An exposed β-strand edge asks a binder to pair with its backbone while also covering the side chains around it. On this bacterial oxidoreductase, that meant fitting a nonpolar patch of proline, isoleucine, tyrosine and alanines while accommodating the glutamates along its rim. All structures and binding outcomes here were computed, not measured.

Target sequence: MGWFRRKSASRNSDSLSTQELQHLEQFSRTRRGVEAYTEPQTNVTAMTVVLIAHDGEWTRRRVGSHKQAAQLAERLAIPIYEVAAAGYPPRMREWTRRQKERKAV

Starting minibinder, 86 residues: QEEEEAERAFRRAIARLIRKARRLRREYKAFFYVRLRGGKVYVYFRVRFADGDSELEVEVEMSKRTFRRLRRRFREFFREALEELR

Structure prediction before any mutation:
């Protein structure tokens, strides 16, 4: 028997913690053109929200539901899209490519 | 063109909603969300007032192809609409 049981860890996957919310708020506050995207829950993954800035920088967190993600987007005053409707924006891939190029110097 | 007509209809619907929200002269927050339902894309623009019980909403339906072709224009348009409401 471990000191920190799986029961406690699994509950954190269903909603944003205070620290996670503060991270997302700071990401949105410090960057321009932030938009939110939801990735659907699957049998093996939780639903996620991805914040993507104007330059393509992004951050991703688990959320408990579409409603929670929509409430977050409303709080941040940013648009929210389902990935199934919109697809990921190309700037996200371009950002990832630029980060790889910097590291490969 | 069908894409230009969809963009104009969306812009007009949002402009009408913004004017109505401003006439009510209450503190509000606005957000956009885009969802896929039954093979069609629905773009929502919602204004929620500070009392939490009142809201105004515009819903515009378009094909997935039309939405994806207009994405860059919608990103700019969404930003402008949010700034206009602040």
């Amino acid at each position: 028997m471990g000191w920190f049981r799986r029961k406690s860890a699994s509950r954190n996957s269903d909603s944003l913690s205070t620290q996670e919310l503060q991270h997302l708020e700071q990401f949105s506050r410090t960057r321009r053109g932030v938009e939110a995207y939801t990735e659907p829950q699957t049998n093996v993954t939780a639903m996620t929200v991805v914040l993507i800035a104007h330059d393509g920088e992004w951050t991703r967190r688990r959320v408990g539901s579409h409603k929670q993600a929509a409430q977050l987007a409303e709080r941040l005053a940013i648009p929210i899209y389902e990935v199934a409707a919109a697809g990921y924006p190309p700037r996200m891939r371009e950002w990832t490519r630029r980060q790889k190029e910097r590291k490969a110097v | 063109q069908e894409e230009e007509e969809a963009e104009r209809a969306f812009r007009r619907a949002i402009a009408r909603l913004i004017r109505k929200a401003r006439r009510l002269r209450r503190e509000y927050k606005a957000f956009f969300y885009v969802r896929l339902r039954g093979g069609k894309v629905y773009v929502y623009f919602r204004v929620r007032f500070a009392d939490g019980d009142s809201e105004l909403e515009v819903e515009v339906e378009m094909s997935k192809r039309t939405f994806r072709r207009l994405r860059r224009r919608f990103r700019e348009f969404f930003r402008e609409a949010l700034e206009e409401l602040r």

In the starting model, the binder's first strand paired with target I80 and E82, with its second strand and second helix adding contacts. A script chose the changes, applying each round to the working design, the best one so far.

Round 1 tried F31H/V34K in the first strand. F31 had rested against target E74, while V34 had paired with the backbone of target I80 and E82 and touched Y81. The changes were predicted to impair binding severely, and no reliable complex emerged. Burying a lysine beside the paired strands may have been costly, though neither change was tested alone.

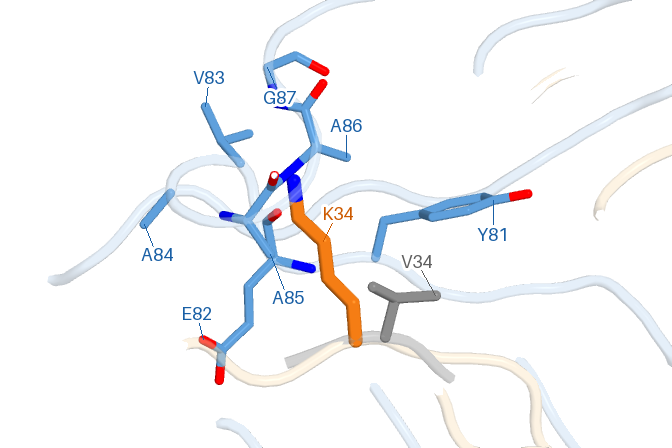
V34K laid onto the earlier pose, with the old side chain gray, the new one orange and target residues Y81 through G87 blue. Each close-up shows one of several predicted models, with close polar atoms joined by dashes; the text follows the consensus of the predictions, so the two can differ.

Round 2 combined V34I/R48N/F67L/R68Y. Besides the pairing valine, these replaced second-strand R48, salt-bridged to target E74, and two helix residues: F67, against target Y81 and A86, and R68, hydrogen-bonded to the target backbone at A84 and A85. The set was expected to hurt badly. The binder's placement became uncertain, plausibly because polar anchors and aromatic packing were removed together.

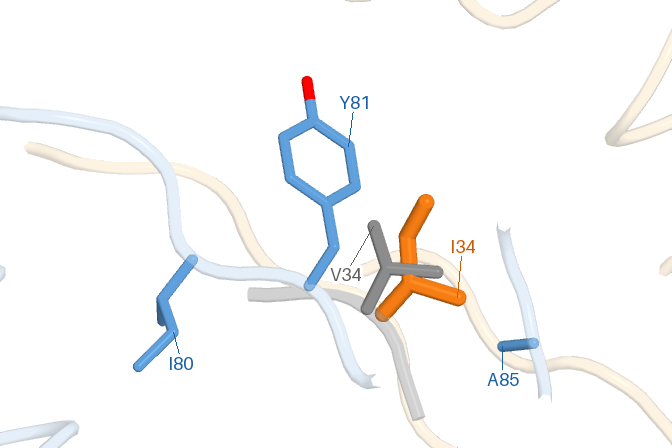
V34I on the earlier pose, beside target I80, Y81 and A85.

In round 3, Y33F/R68W altered the strand tyrosine lying on target I80 and the arginine bonded to the target's alanine backbone. This was predicted to impair binding, and left no dependable pose. Tryptophan cannot reproduce arginine's spread of hydrogen bonds, but the missing tyrosine hydroxyl could also have mattered.

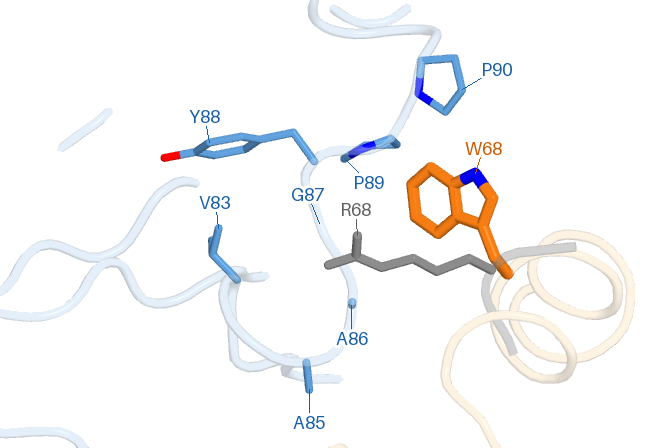
R68W with target V83 and A85 through P90.

Round 4 made V34I/F78V/R79Q. V34 had sat against target Y81, helix residue F78 had covered target P79, and R79 had grazed target G33 and H54. Binding was predicted to be greatly impaired. The new contacts could not be resolved, but valine may have been too short to cover the proline.

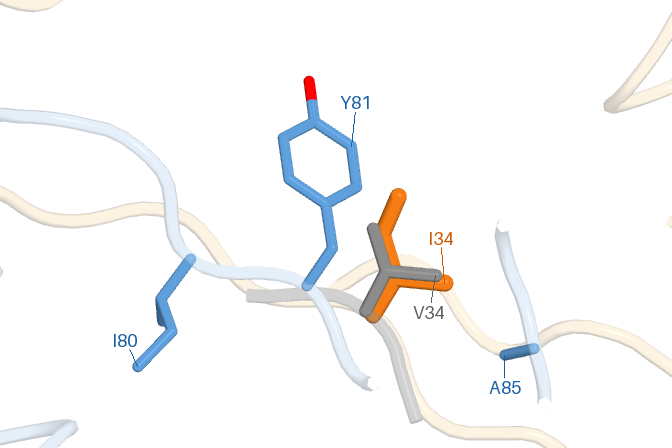
V34I near target I80, Y81 and A85.

F31E/R71W followed in round 5. F31 had touched target E74, and helix residue R71 had donated hydrogen bonds to the target backbone at A86 and Y88. The pair was expected to hurt greatly, and the binder found no clear position. Repulsion between glutamates and loss of the arginine's bonds were both plausible causes.

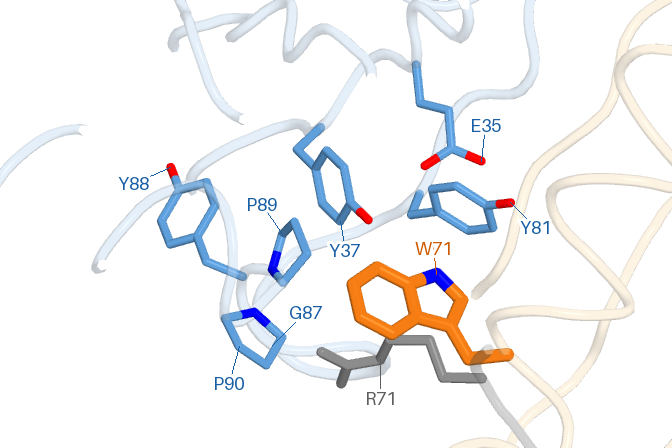
R71W among target E35, Y37, Y81 and Y88.

Round 6 introduced F32I/V34A/L36Y/L82M. F32, V34 and L36 had formed the backbone pairing, with their side chains on target P79, Y81 and the A84–A85 stretch, respectively. L82 had made no lasting contact. These changes were predicted to impair binding. No trustworthy pose remained, perhaps because the reshaped strand face no longer matched the nonpolar patch.

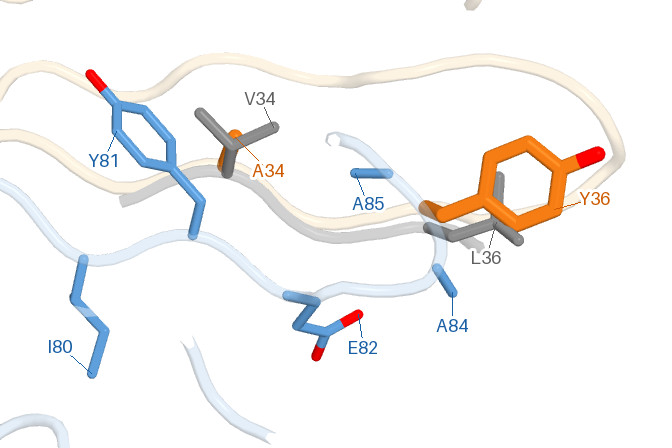
V34A/L36Y opposite target I80, Y81, E82, A84 and A85.

Round 7 tested V34L/R35E/R37I/R75K. Next to the pairing valine, R35 had formed a salt bridge with target E82. R37 had lacked a regular partner, and helix residue R75 had lain on target E35, near target R91. The combination was expected to hurt severely. Although the geometry was unresolved, a glutamate facing target E82 would probably have been repelled.

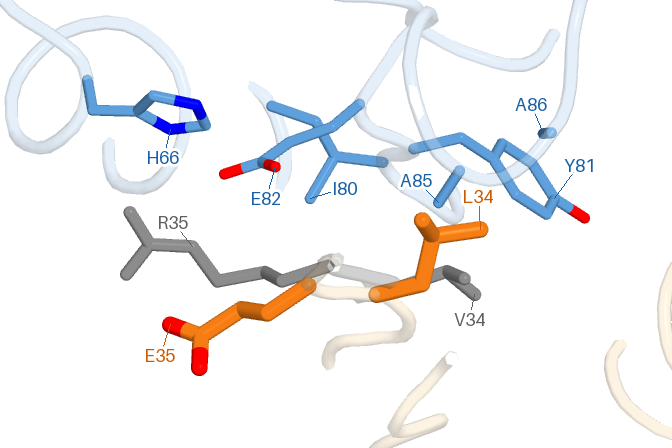
R35E/V34L on the earlier pose, with target H66, I80, Y81 and E82.

In round 8, L36R/R68Y/R71F/R86F replaced the leucine on target A84 and A85, the helix arginines bonded to the target backbone, and the free terminal arginine. It was predicted to impair binding sharply, with no credible docking. Charge likely suited the alanine surface poorly, and aromatic rings may have been poor partners for backbone carbonyls.

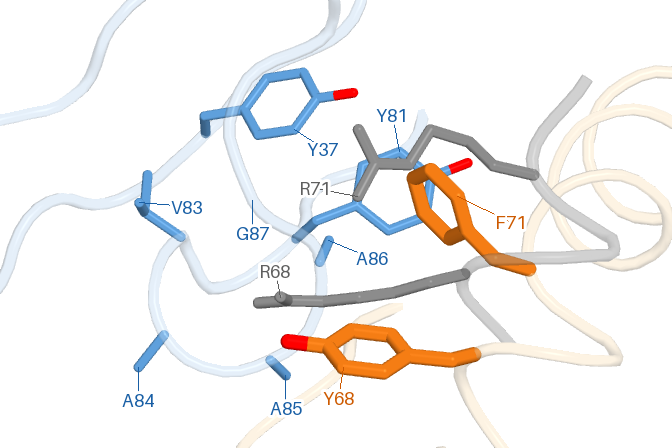
R71F/R68Y with target Y37, Y81 and V83 through G87.

Round 9 applied F67Q/R71T/R79L along the helix. F67 had covered target Y81 and A86, R71 had reached the target backbone, and R79 had only skimmed the surface. The changes were expected to hurt considerably. The model could not place the binder, possibly because glutamine gave up nonpolar packing and threonine lacked reach.

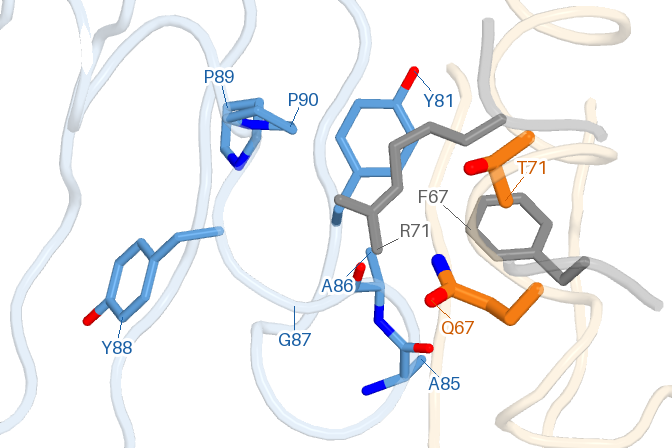
R71T/F67Q on the earlier pose, beside target Y81 and A85 through P90.

Round 10 paired Y33L/K64R. Y33 had lain against target I80, and helix residue K64 had brushed target A84 and A85. The pair was predicted to improve binding greatly and became the working design. L33 still touched target I80, and R64 still only brushed the alanines, so these contacts did not explain the gain. Leucine may have fitted the isoleucine more neatly, but the credit could not be divided.

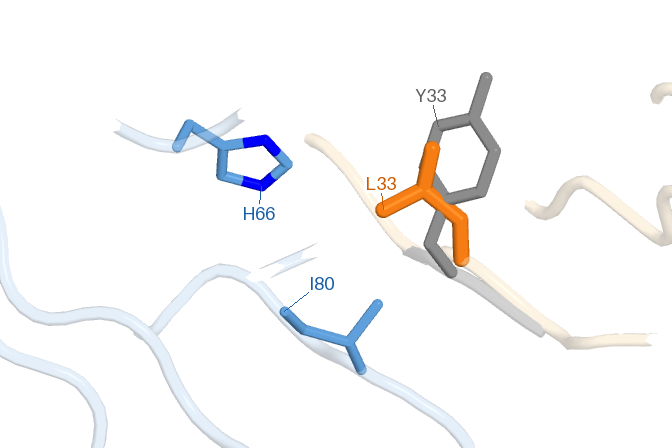
Y33L beside target H66 and I80.

Round 11 added R64D/F67Y/R75K to that design. R64 had sat near the target alanines, F67 on target Y81 and A86, and R75 on target E35. This was expected to hurt badly, and no reliable arrangement resulted. Aspartate near backbone carbonyls, a buried hydroxyl or lysine's shorter reach could each have contributed.

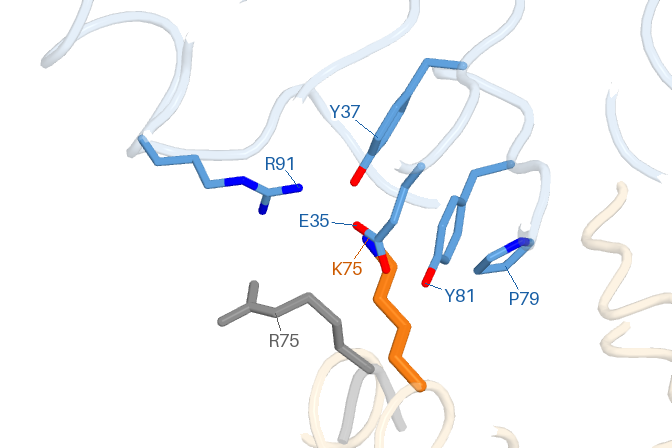
R75K on the earlier pose, with target E35, Y37, P79, Y81 and R91.

Round 12 tried R71K/F78Y. R71 had bonded to the target backbone from A86 to Y88, and F78 had contacted target P79 and Y81. The pair was predicted to impair binding. K71 instead hydrogen-bonded to target Y37 and leaned on target Y81, which binder F32 now also touched, while Y78 kept only target P79. In this setting, the new contacts apparently did not repay those lost.

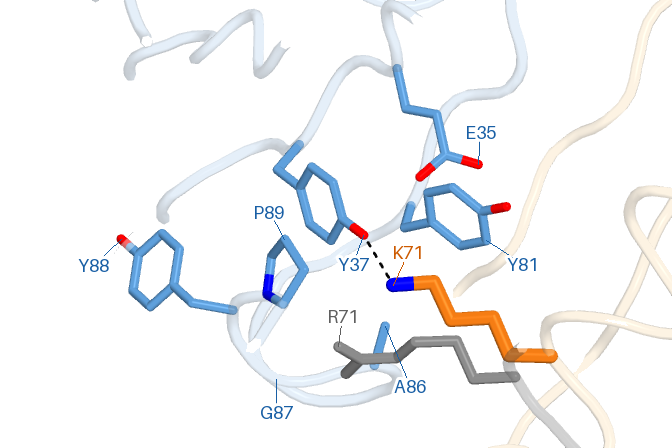
R71K among target E35, Y37, Y81 and A86 through P89.

In round 13 came R35T/R68E. R35 had touched target H66 and salt-bridged to E82, while R68 had bonded to the target's A84–A85 backbone and rested on A86. The changes were expected to hurt greatly. T35 hydrogen-bonded to target E82, but E68 scarcely reached target A86. Binder V41 lost target A85, F78 shifted from target Y81 to I78, and F32 gained target Y81. Glutamate's inability to donate hydrogen bonds to carbonyls probably contributed to the loss.

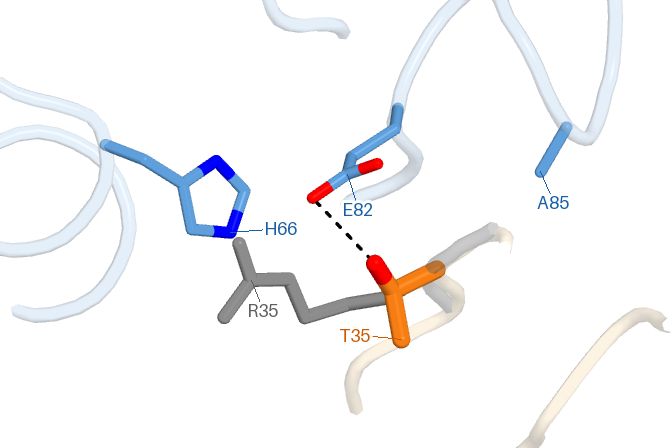
R35T with target H66, E82 and A85.

Round 14 made R35Q/F78L, replacing the arginine on target H66 and E82 and the ring on target P79 and Y81. Binding was predicted to be strongly impaired, and the pose was uncertain. Weakening contacts at both ends of the paired strand may have been too much at once.

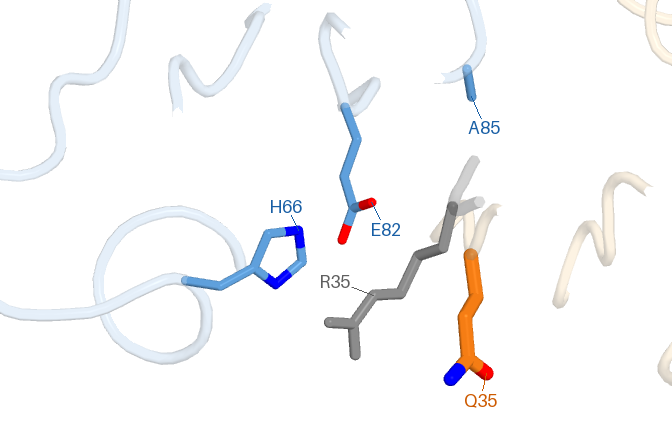
R35Q on the earlier pose, near target H66, E82 and A85.

Round 15 combined F31L/E76G/F78Y. F31 had touched target E74, helix residue E76 had had no regular partner, and F78 had covered target P79 and Y81. The set was expected to help and was carried forward. L31 contacted target A70 and E74, while Y78 lay along target A77 through P79 and hydrogen-bonded to the A77 and I78 backbone. Binder F32 gained target Y81 and R46 bridged to target E74, although R35 lost its salt bridge. The tyrosine hydroxyl had found partners it lacked in round 12, which may explain part of the difference.

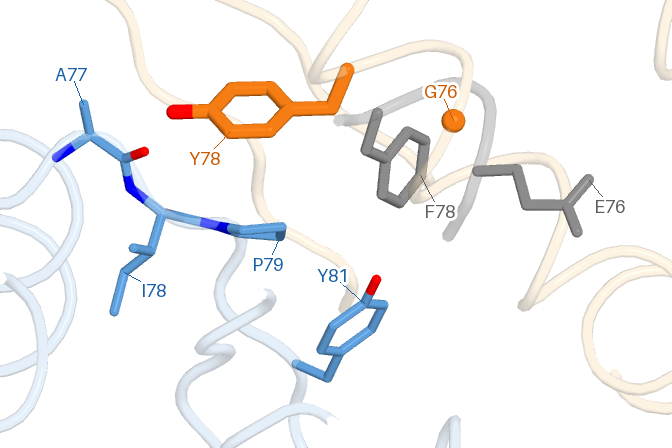
F78Y/E76G with target A77, I78, P79 and Y81.

Round 16 introduced K29A/R71K/R72P/F74L. Strand residue K29 had touched target E74, and R71 had bonded to target Y37 and the A86–G87 backbone. Helix residues R72 and F74 had made no lasting contact. This was predicted to improve binding and became the working design. A29 still touched target E74, and K71 bonded to target Y37 while resting on Y81. L31 moved from target A70 to A73, R35 regained its salt bridge, and R46 lost its own. Since K71 made the same contacts in round 12, the gain may have depended on the surrounding changes, perhaps a helix adjustment around the proline.

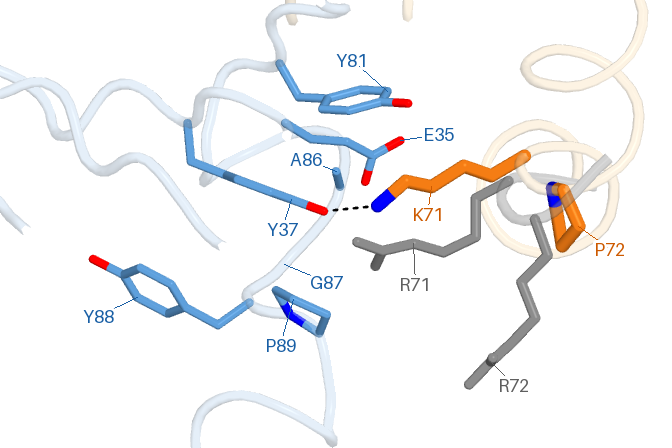
R71K/R72P with target E35, Y37, Y81 and A86 through P89.

Round 17 tested Y28V/R46Q, in the first and second strands, where neither residue had held a stable target contact in the working design. Predicted binding was essentially unchanged, and the changes were not kept. V28 and Q46 also made no lasting contact, which probably explains the neutral result.

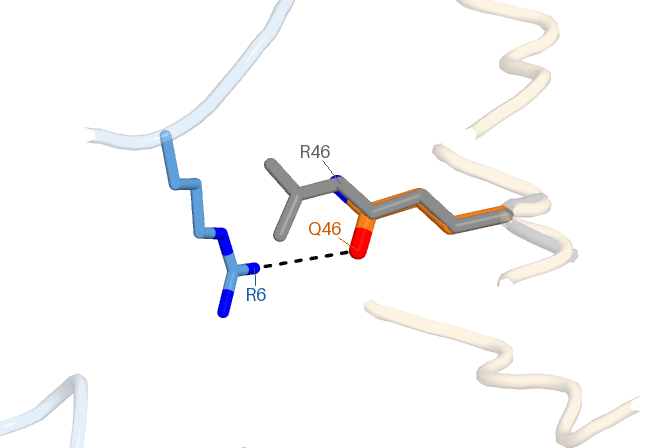
R46Q with target R6, the old binder laid onto the new pose.

The best design overall came from round 16 and carried K29A/F31L/Y33L/K64R/R71K/R72P/F74L/E76G/F78Y. Together, these changes were predicted to improve binding greatly over the start, with a confidently modelled interface.

Final sequence: QEEEEAERAFRRAIARLIRKARRLRREYAALFLVRLRGGKVYVYFRVRFADGDSELEVEVEMSRRTFRRLKPRLRGFYREALEELR

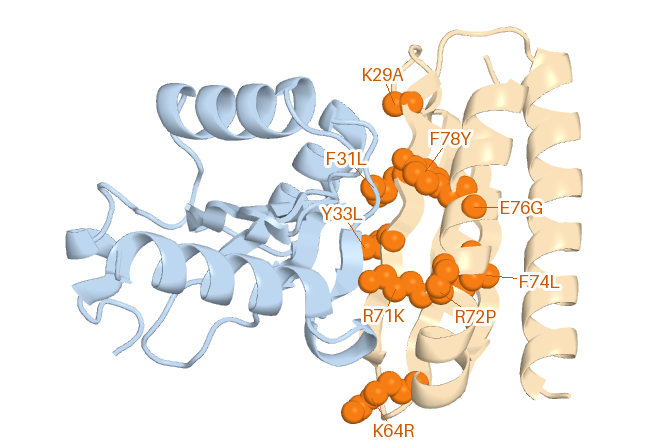
The final complex, with the target pale blue, the binder pale orange and side chains that differ from the start as orange spheres.

The predictions favored a binder strand paired with target I80 and E82, presenting nonpolar F32, V34 and L36 to target P79, Y81 and the alanines, with V41 alongside. Leucines at binder positions 31 and 33 suited the surface around target A73, H66 and I80. At the rim, binder R35, R48 and R75 met target E82, E74 and E35, respectively. On the helix, the favored design placed F67 on target Y81, R64 and R68 at target A85, a long basic side chain at 71 toward target Y37, and Y78 over target P79 with a hydrogen bond to the nearby backbone.

The predictions disfavored every variant that replaced binder V34, R35, L36, F67 or R68. They also disfavored those with acids at 31, 35, 64 or 68, aromatics at 68 or 71, or a smaller aliphatic residue at 78. Because changes always came in groups, these are patterns across combinations, and R71K and F78Y showed that the same change could fare differently in different company.